Scientist: The starting design is an antibody Fv against a Streptomyces peptidoglycan binding-like domain-containing protein.

Target: MLTGGTLVAALVLAGAPALATPQHSAAQPVRAVTHGSVDVCNFTKSRPTLKLGSSGSAVRQAQCYLNHSLTGRDLAVDGQFGPVTQQATLRFQQCAGIGVDGVVAAQTWSFLVFWGNSTAFVC

Starting design: VH: EVQLQQSGPELEKPGASVKISCMASGYTSIISLTNWVKQSNGKSLEWIGNILPSGGTTRYNQKFKDKATLTVDKSSSTAYMQLKSLTSEDSAVYYCAREEYSDSPIYGMEYWGQGTSVTVSS VL: DIVMTQSPATLSVTPGDRVSLSCRASQSIDSRLHWYQQKSHESPRLLIKYTSNSGIPSRFSGSGSGSDFTLSINSVEPEDVGVYYCQNAYGVEVTFGSGTKLEIK

Here is the predicted structure of the unmutated complex.
């Protein structure tokens, strides 16, 4: 095991490749949680301003983040920014301690991305 | 990459207070969440609370609400936890752990300090 | 409060064994569960986020949803000795399981 530096660490290790896997992370991907997107929500990367009456993939994205950020929240991810989505946005903004206006603009988008992917819900 | 450096070991008497620091260095984000975790002699990890990214708003595990006070000094990128009215049950290793907003959001308590040992003598 | 229950408390194995560590939540947490590894004299390390975590040896895998979760190691190596904690990521408060100690016979 000591093949000193193992010399060519890559090779020496006892014929079995398993011993001291030298460049571990680059060689073997994590299997169970799979690779793919690290973001839990994958409808769009677009970040337009959303408000009551907005529709489309960006609304789906925001609804998905809201569902991952708020306890007891189960929005239909339907791409329609209606009153229920607006109320969820207001609750999110209030709990996150940011501007409370029911509008998803730059600040709210950044906090939605963070909290949607966080270890814990914002509230 | 973010690195977290905690203050050194503390030895205190019952009834005293201690303040543990956790300084972040390296690439840091505008939006980050600092958590504090207690570990008693290799036992289960207990979450104490965190400080929200938007300002200094804190959340506490109800068990620690009257024990711990969390604060942050933005100018030095340092988070603090004060433990008051120490008893032998507060003897433990305390960790800070941070979540950071990033371009590749692998969020979770990804960054951990080295731990601060607190010993409350009898 | 969501209680996380891990079993077994200690698992003694031989290198090369395939092992499974169980974590059960007291209510459904969907797939919002993380696993941490803590080796002796080290800080905990995030091992698996329910979506992904690069840099983790491929022999580690997580599975489950709802309330029952499993961390699997398909061929244990001596360097895997340590304590493994599951962590609930559903809700405002963070809770950890009591841990499973993995040791080599």
């Amino acid at each position: 095991m000591l093949t000193g530096g193992t010399l060519v660490a890559a090779l020496v290790l006892a014929g079995a490749p398993a011993l001291a896997t030298p460049q571990h992370s680059a060689a073997q991907p994590v299997r169970a949680v799979t690779h793919g997107s690290v973001d839990v929500c994958n409808f769009t990367k677009s970040r337009p301003t959303l408000k009551l009456g907005s529709s489309g993939s960006a609304v789906r994205q925001a609804q998905c983040y809201l569902n991952h950020s708020l306890t007891g929240r189960d929005l239909a991810v339907d791409g329609q920014f209606g009153p229920v989505t607006q109320q969820a946005t207001l609750r999110f903004q209030q709990c996150a301690g940011i501007g409370v206006d029911g509008v998803v603009a730059a600040q709210t988008w950044s906090f939605l991305v963070f909290w949607g992917n966080s270890t814990a819900f914002v509230c | 990459e973010v690195q977290l450096q905690q203050s050194g070991p503390e030895l205190e008497k019952p009834g005293a207070s201690v303040k543990i620091s956790c300084m972040a260095s390296g690439y840091t984000s505008i939006i980050s969440l600092t958590n504090w975790v207690k570990q008693s002699n290799g036992k289960s990890l207990e979450w104490i609370g965190n400080i929200l990214p938007s300002g200094g708003t804190t959340r506490y595990n109800q068990k620690f609400k009257d024990k711990a006070t969390l604060t942050v000094d933005k100018s030095s990128s340092t988070a603090y936890m004060q433990l008051k009215s120490l008893t032998s049950e507060d003897s433990a290793v305390y960790y800070c752990a941070r979540e950071e907003y990033s371009d590749s959001p692998i969020y979770g308590m990804e960054y951990w300090g080295q731990g601060t040992s607190v010993t409350v003598s009898s | 409060d969501i209680v996380m229950t891990q079993s077994p408390a200690t698992l003694s194995v031989t290198p090369g064994d395939r092992v499974s560590l169980s974590c059960r939540a007291s209510q459904s947490i969907d797939s919002r569960l993380h696993w941490y590894q803590q080796k002796s004299h080290e800080s905990p390390r995030l091992l698996i986020k329910y979506t992904s975590n690069s840099g983790i040896p491929s022999r580690f895998s997580g599975s489950g949803s709802g309330s029952d979760f499993t961390l699997s190691i398909n061929s244990v190596e001596p360097e895997d000795v340590g304590v493994y904690y599951c962590q609930n990521a559903y809700g405002v408060e963070v809770t950890f399981g009591s841990g499973t100690k993995l040791e080599i016979k």

How does it sit?

Colleague: All structures and binding effects here are computed, not measured. Numbering runs sequentially along each chain. Heavy-chain I31, L33, L52, Y101 and Y107 cover a hydrophobic helical patch, the target's F111, V113, F114 and W115. Heavy-chain E99 and R59 and light-chain R32 hydrogen-bond to the target's tail, while heavy-chain P105 rests on the target's V38 loop.

Scientist: The first round is light-chain T51D, in CDR-L2. What happens?

Colleague: T51 only grazes the target's V33, T34 and H35. The mutation is predicted to diminish binding. D51 brushes the target's P29 and V30, and the pose shifts, costing heavy-chain S54 its hydrogen bond to the target's A96. That rearrangement may be responsible.

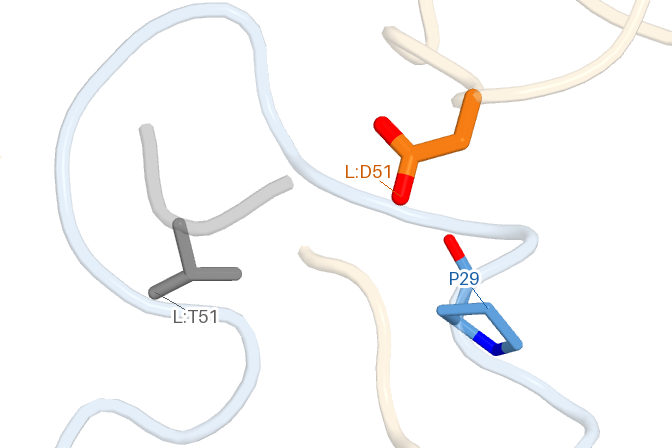
Light-chain T51D near the target's P29, with the old side chain gray, the new one orange and target residues blue. Dashes in these pictures mark polar contacts in a single prediction; only those that persist from model to model count as bonds in the text.

Scientist: And light-chain N53H, in the same loop?

Colleague: N53 has no lasting target contact. Histidine is predicted to boost binding, so this becomes the parent sequence. The pose moves and H53 lies against the target's V38, perhaps helping CDR-L2 settle there.

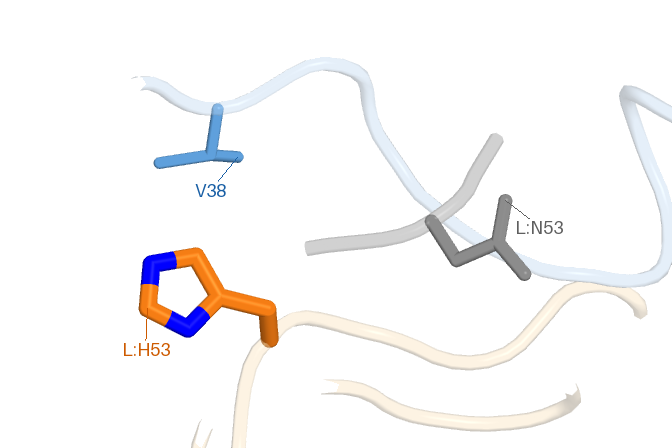
Light-chain N53H beside the target's V38.

Scientist: What about heavy-chain I106P with light-chain Y50F and G55D?

Colleague: In this parent, I106 and G55 make no stable contact, and Y50 touches the target's V40. The trio is predicted to be advantageous and carries forward. In a shifted pose, P106 meets the target's V38, F50 its N117, and D55 skims its H35 and G36. Heavy-chain P105 and light-chain S52 gain backbone hydrogen bonds to the target's V38 and T34, respectively. That pairing may help, but no single mutation can be credited.

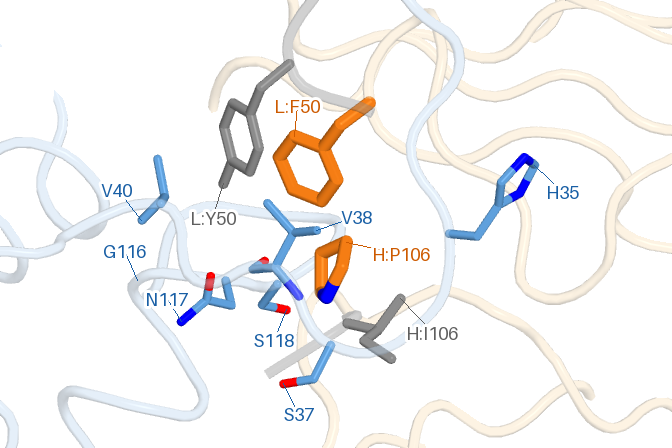
Light-chain Y50F and heavy-chain I106P near the target's V38, V40 and N117.

Scientist: Heavy-chain T57V, in CDR-H2?

Colleague: T57 has no regular partner on the target. Valine is predicted to be tolerated, and the parent sequence stays. V57 just reaches the target's C95, A96 and G97, probably too lightly to matter.

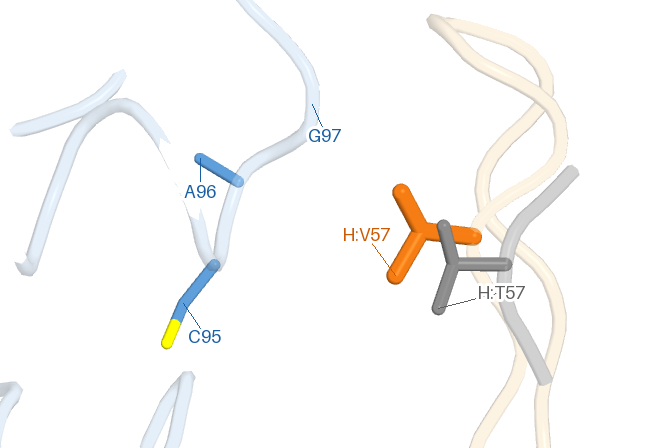
Heavy-chain T57V by the target's C95, A96 and G97.

Scientist: How does light-chain R32K fare?

Colleague: This CDR-L1 arginine hydrogen-bonds to the backbone of the target's H68 and S118 and leans on its F121. Lysine scores level with the parent and isn't kept. It still touches the target's F121 and hydrogen-bonds to its H68, so another long, positive side chain seems to suffice.

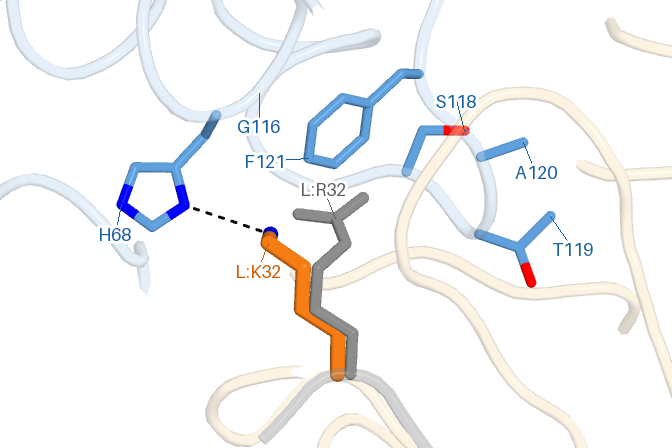
Light-chain R32K among the target's H68, S118 and F121.

Scientist: And heavy-chain I31M, in CDR-H1?

Colleague: I31 sits against the target's S110, F111 and F114. Predicted binding is essentially unchanged, so isoleucine remains. Methionine covers the same residues, suggesting that either aliphatic shape suits these aromatic rings.

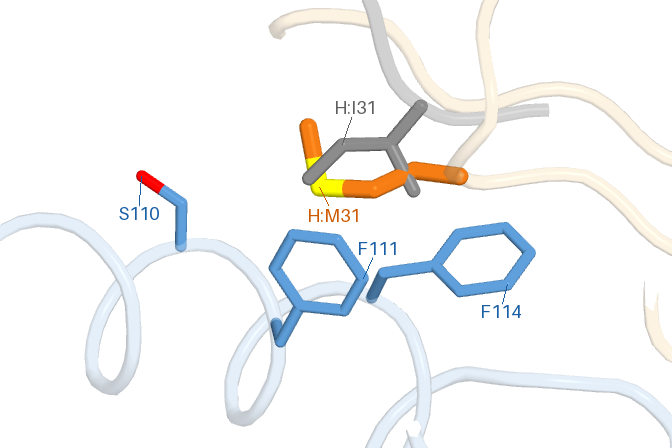
Heavy-chain I31M against the target's S110, F111 and F114.

Scientist: What does light-chain R32N do?

Colleague: It replaces that same arginine, which bridges the target's H68, S118 and F121. This mutation is predicted to be damaging. N32 merely grazes the target's H68. Given the lysine result, lost length or positive charge is the likely cause.

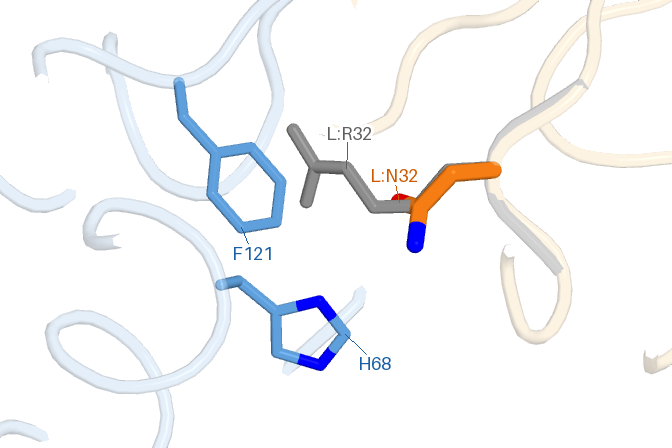
Light-chain R32N near the target's H68 and F121.

Scientist: Now heavy-chain Y107N with light-chain S52T and H53E?

Colleague: Y107, in CDR-H3, lies on the target's V113, F114 and N117, pairing backbones with the last. S52 pairs with the target's T34 backbone, and H53 contacts its T34 to G36 and V38. The combination scores below the parent sequence. The pose shifts, N107 only skims the target's G36 to V38, and T52 and E53 lose touch. Any of these losses could contribute.

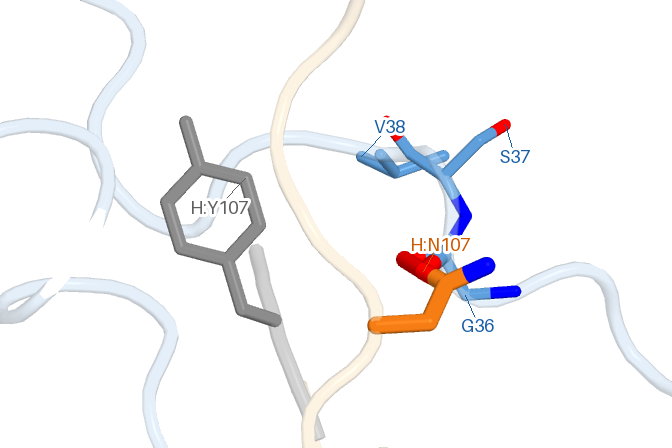
Heavy-chain Y107N near the target's G36, S37 and V38.

Scientist: And light-chain H53E alone?

Colleague: Besides its packing, H53 hydrogen-bonds to the target's G36 backbone. Glutamate is predicted to be tolerated, though it isn't adopted. E53 has no persistent contact, and light-chain S52 and S54 lose their bonds to the target's T34. The contacts don't explain why this costs so little, but H53E alone evidently can't account for the previous round.

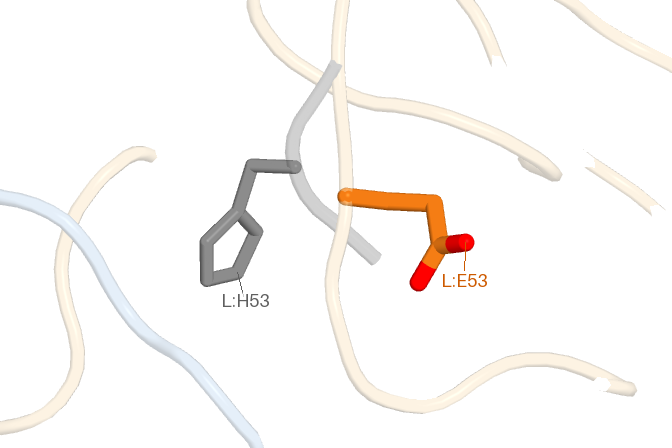
Light-chain H53E, with no target residue close enough to draw.

Scientist: What about light-chain H53L?

Colleague: Again the histidine on the target's T34 to V38 stretch is replaced. Leucine scores about even, leaving the parent sequence in place. L53 keeps only the contact with the target's V38. Despite its earlier advantage over asparagine, histidine appears dispensable in this parent.

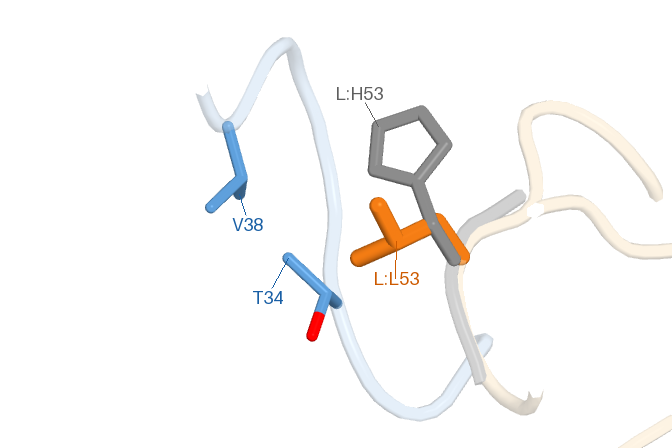
Light-chain H53L near the target's T34 and V38.

Scientist: Heavy-chain I31F and Y107W, with light-chain F50N?

Colleague: I31 and Y107 share the target's F114, and F50 rests on its N117. Together these are predicted to diminish binding sharply. F31 keeps the same partners, W107 reaches the target's S118 and T119, and N50 disengages. As the pose moves, heavy-chain E99 and Y101 come off the target's F114. Bulkier rings may crowd the patch, though losing F50 could matter too.

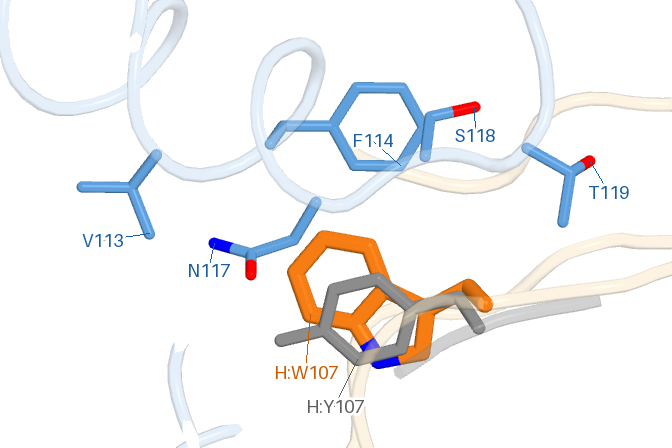
Heavy-chain Y107W by the target's F114, N117, S118 and T119.

Scientist: How about light-chain A89T, in CDR-L3?

Colleague: A89 touches the target's T119. Threonine scores above the parent sequence and takes its place. T89 keeps that contact and adds a hydrogen bond to the T119 backbone, while a shift in pose brings light-chain R32 and F50 onto the same target residue. A small hydroxyl-bearing side chain plausibly helps anchor the tail.

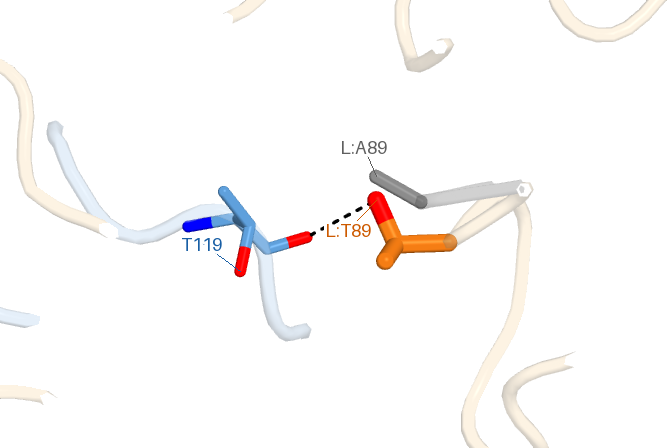
Light-chain A89T beside the target's T119.

Scientist: And light-chain R32K on this parent?

Colleague: R32 now hydrogen-bonds to the target's T119 backbone and contacts its F121. The swap is predicted to be neutral, and arginine stays. K32 hardly touches the target's F121, so charge may count for more than any particular hydrogen bond.

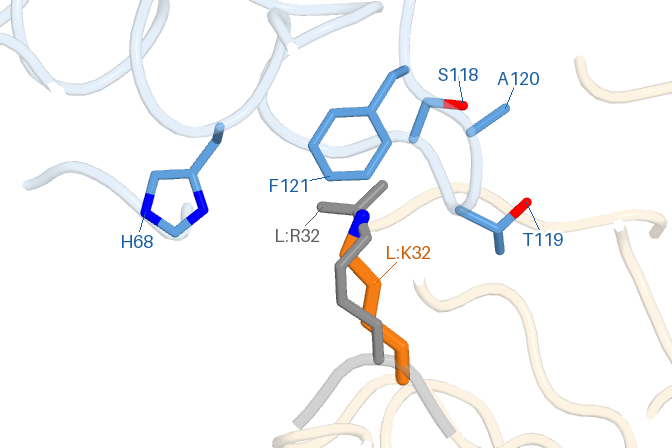
Light-chain R32K near the target's T119 and F121.

Scientist: What about heavy-chain Y107N by itself?

Colleague: Y107 now covers the target's F114, N117 and S118, still pairing backbones with N117. Asparagine is predicted to be damaging. The pose changes, and N107 moves to the target's G36 and S37. A short polar group probably can't replace the ring against the helix, which may also explain the earlier combination containing it.

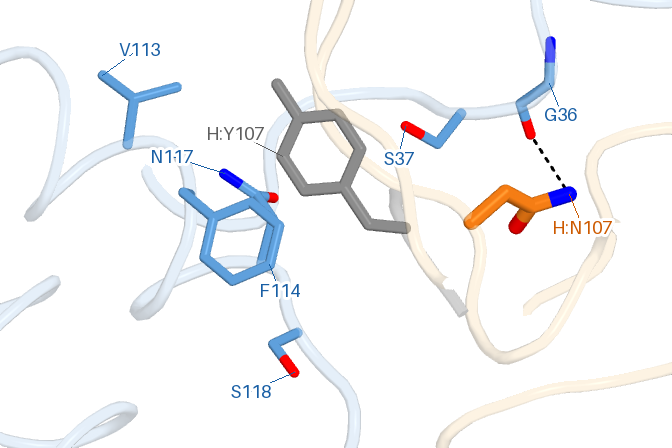
Heavy-chain Y107N with the target's G36, S37, F114 and N117.

Scientist: Light-chain T51E?

Colleague: T51 makes only glancing contact with the target's R31. Glutamate scores far below the parent sequence. E51 brushes the target's A32, the pose shifts, and light-chain R32 and H34 lose their hold on the target's T119. Both acidic substitutions here seem to unsettle the pose, though such faint local contacts don't reveal why.

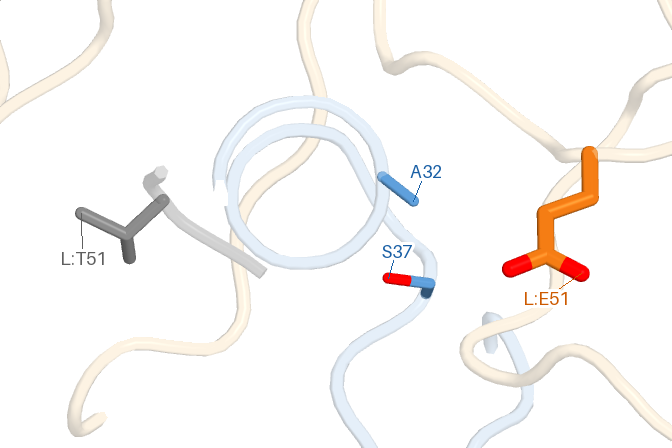
Light-chain T51E near the target's A32 and S37.

Scientist: And heavy-chain E99D and P105F with light-chain Y90E?

Colleague: E99 touches the target's F114 and hydrogen-bonds to its S118 and T119. P105 pairs backbones with the target's V38, and Y90 skims its F121. This set is predicted to be severely damaging. No reliable pose emerges, so the new contacts are unknown. A shorter acid might fall short of the tail, and replacing proline might reshape CDR-H3, but neither is isolated.

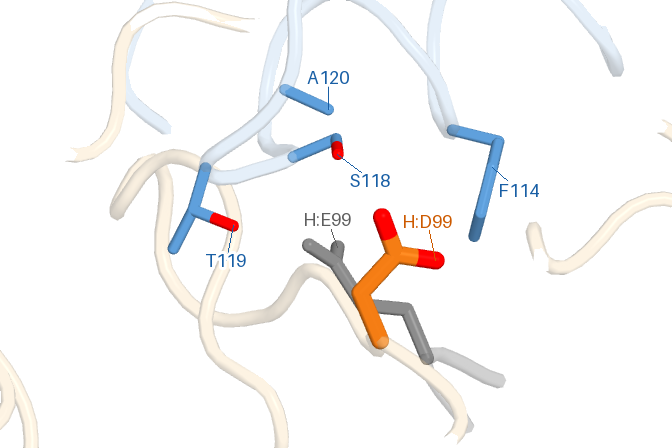
Heavy-chain E99D laid onto the parent's pose, near the target's F114, S118 and T119.

Scientist: What of heavy-chain I31T, S54T and D103Y?

Colleague: I31 contacts the target's S110, F111 and F114, S54 grazes its A96, G97 and F111, and D103 has a backbone hydrogen bond with its S37. The variant scores far below the parent sequence. In an altered pose, T31 loses the target's S110, T54 stays peripheral, and Y103 detaches. Less hydrophobic cover and a lost hydrogen bond are both plausible causes.

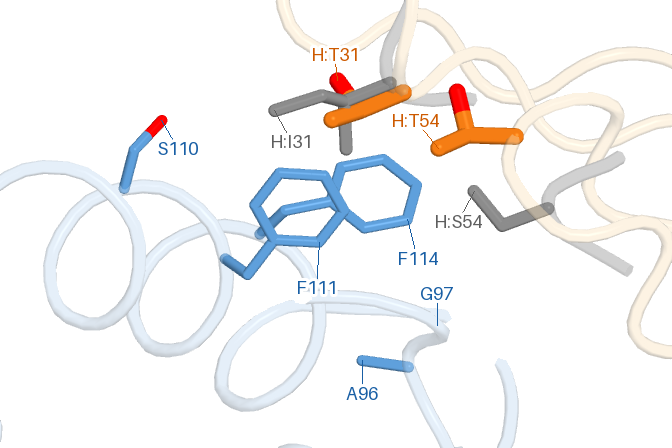
Heavy-chain I31T and S54T near the target's A96, G97, F111 and F114.

Scientist: Which design comes out best overall?

Colleague: The one carrying heavy-chain I106P and light-chain Y50F, N53H, G55D and A89T. It scores far above the start, with a confidently predicted interface.

Final design: VH: EVQLQQSGPELEKPGASVKISCMASGYTSIISLTNWVKQSNGKSLEWIGNILPSGGTTRYNQKFKDKATLTVDKSSSTAYMQLKSLTSEDSAVYYCAREEYSDSPPYGMEYWGQGTSVTVSS VL: DIVMTQSPATLSVTPGDRVSLSCRASQSIDSRLHWYQQKSHESPRLLIKFTSHSDIPSRFSGSGSGSDFTLSINSVEPEDVGVYYCQNTYGVEVTFGSGTKLEIK

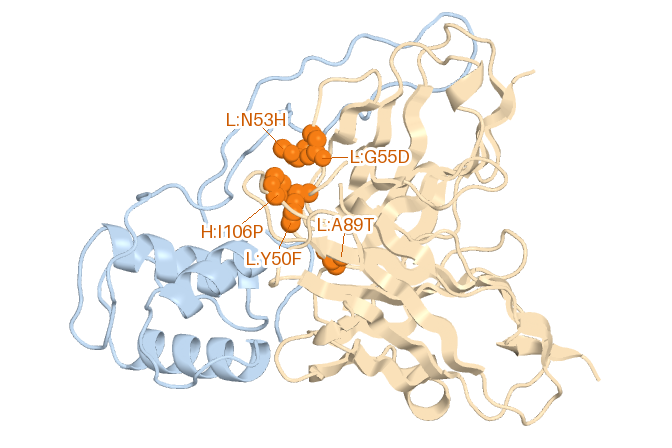
The final complex, with the target pale blue, the binder pale orange and the changed side chains as orange spheres.

Scientist: So what does this target want from a binder?

Colleague: The predictions favor hydrophobic cover for the target's F111, F114 and W115, with isoleucine or methionine at heavy-chain 31, tyrosine at heavy-chain 107, and heavy-chain L33, L52 and Y101 alongside. Along the target's tail, they favor hydrogen bonding from light-chain T89, supported by heavy-chain E99 and R59, and arginine or lysine at light-chain 32. The target's T34 to V38 loop offers backbone partners to CDR-L2 and heavy-chain P105, although light-chain 53 accepts varied side chains.

They argue against acids at light-chain 51 and asparagine at light-chain 32 or heavy-chain 107. Larger rings on the helical patch, threonine at heavy-chain 31, and changes to heavy-chain E99, D103 or P105 also look risky, but that evidence comes only from combined mutations.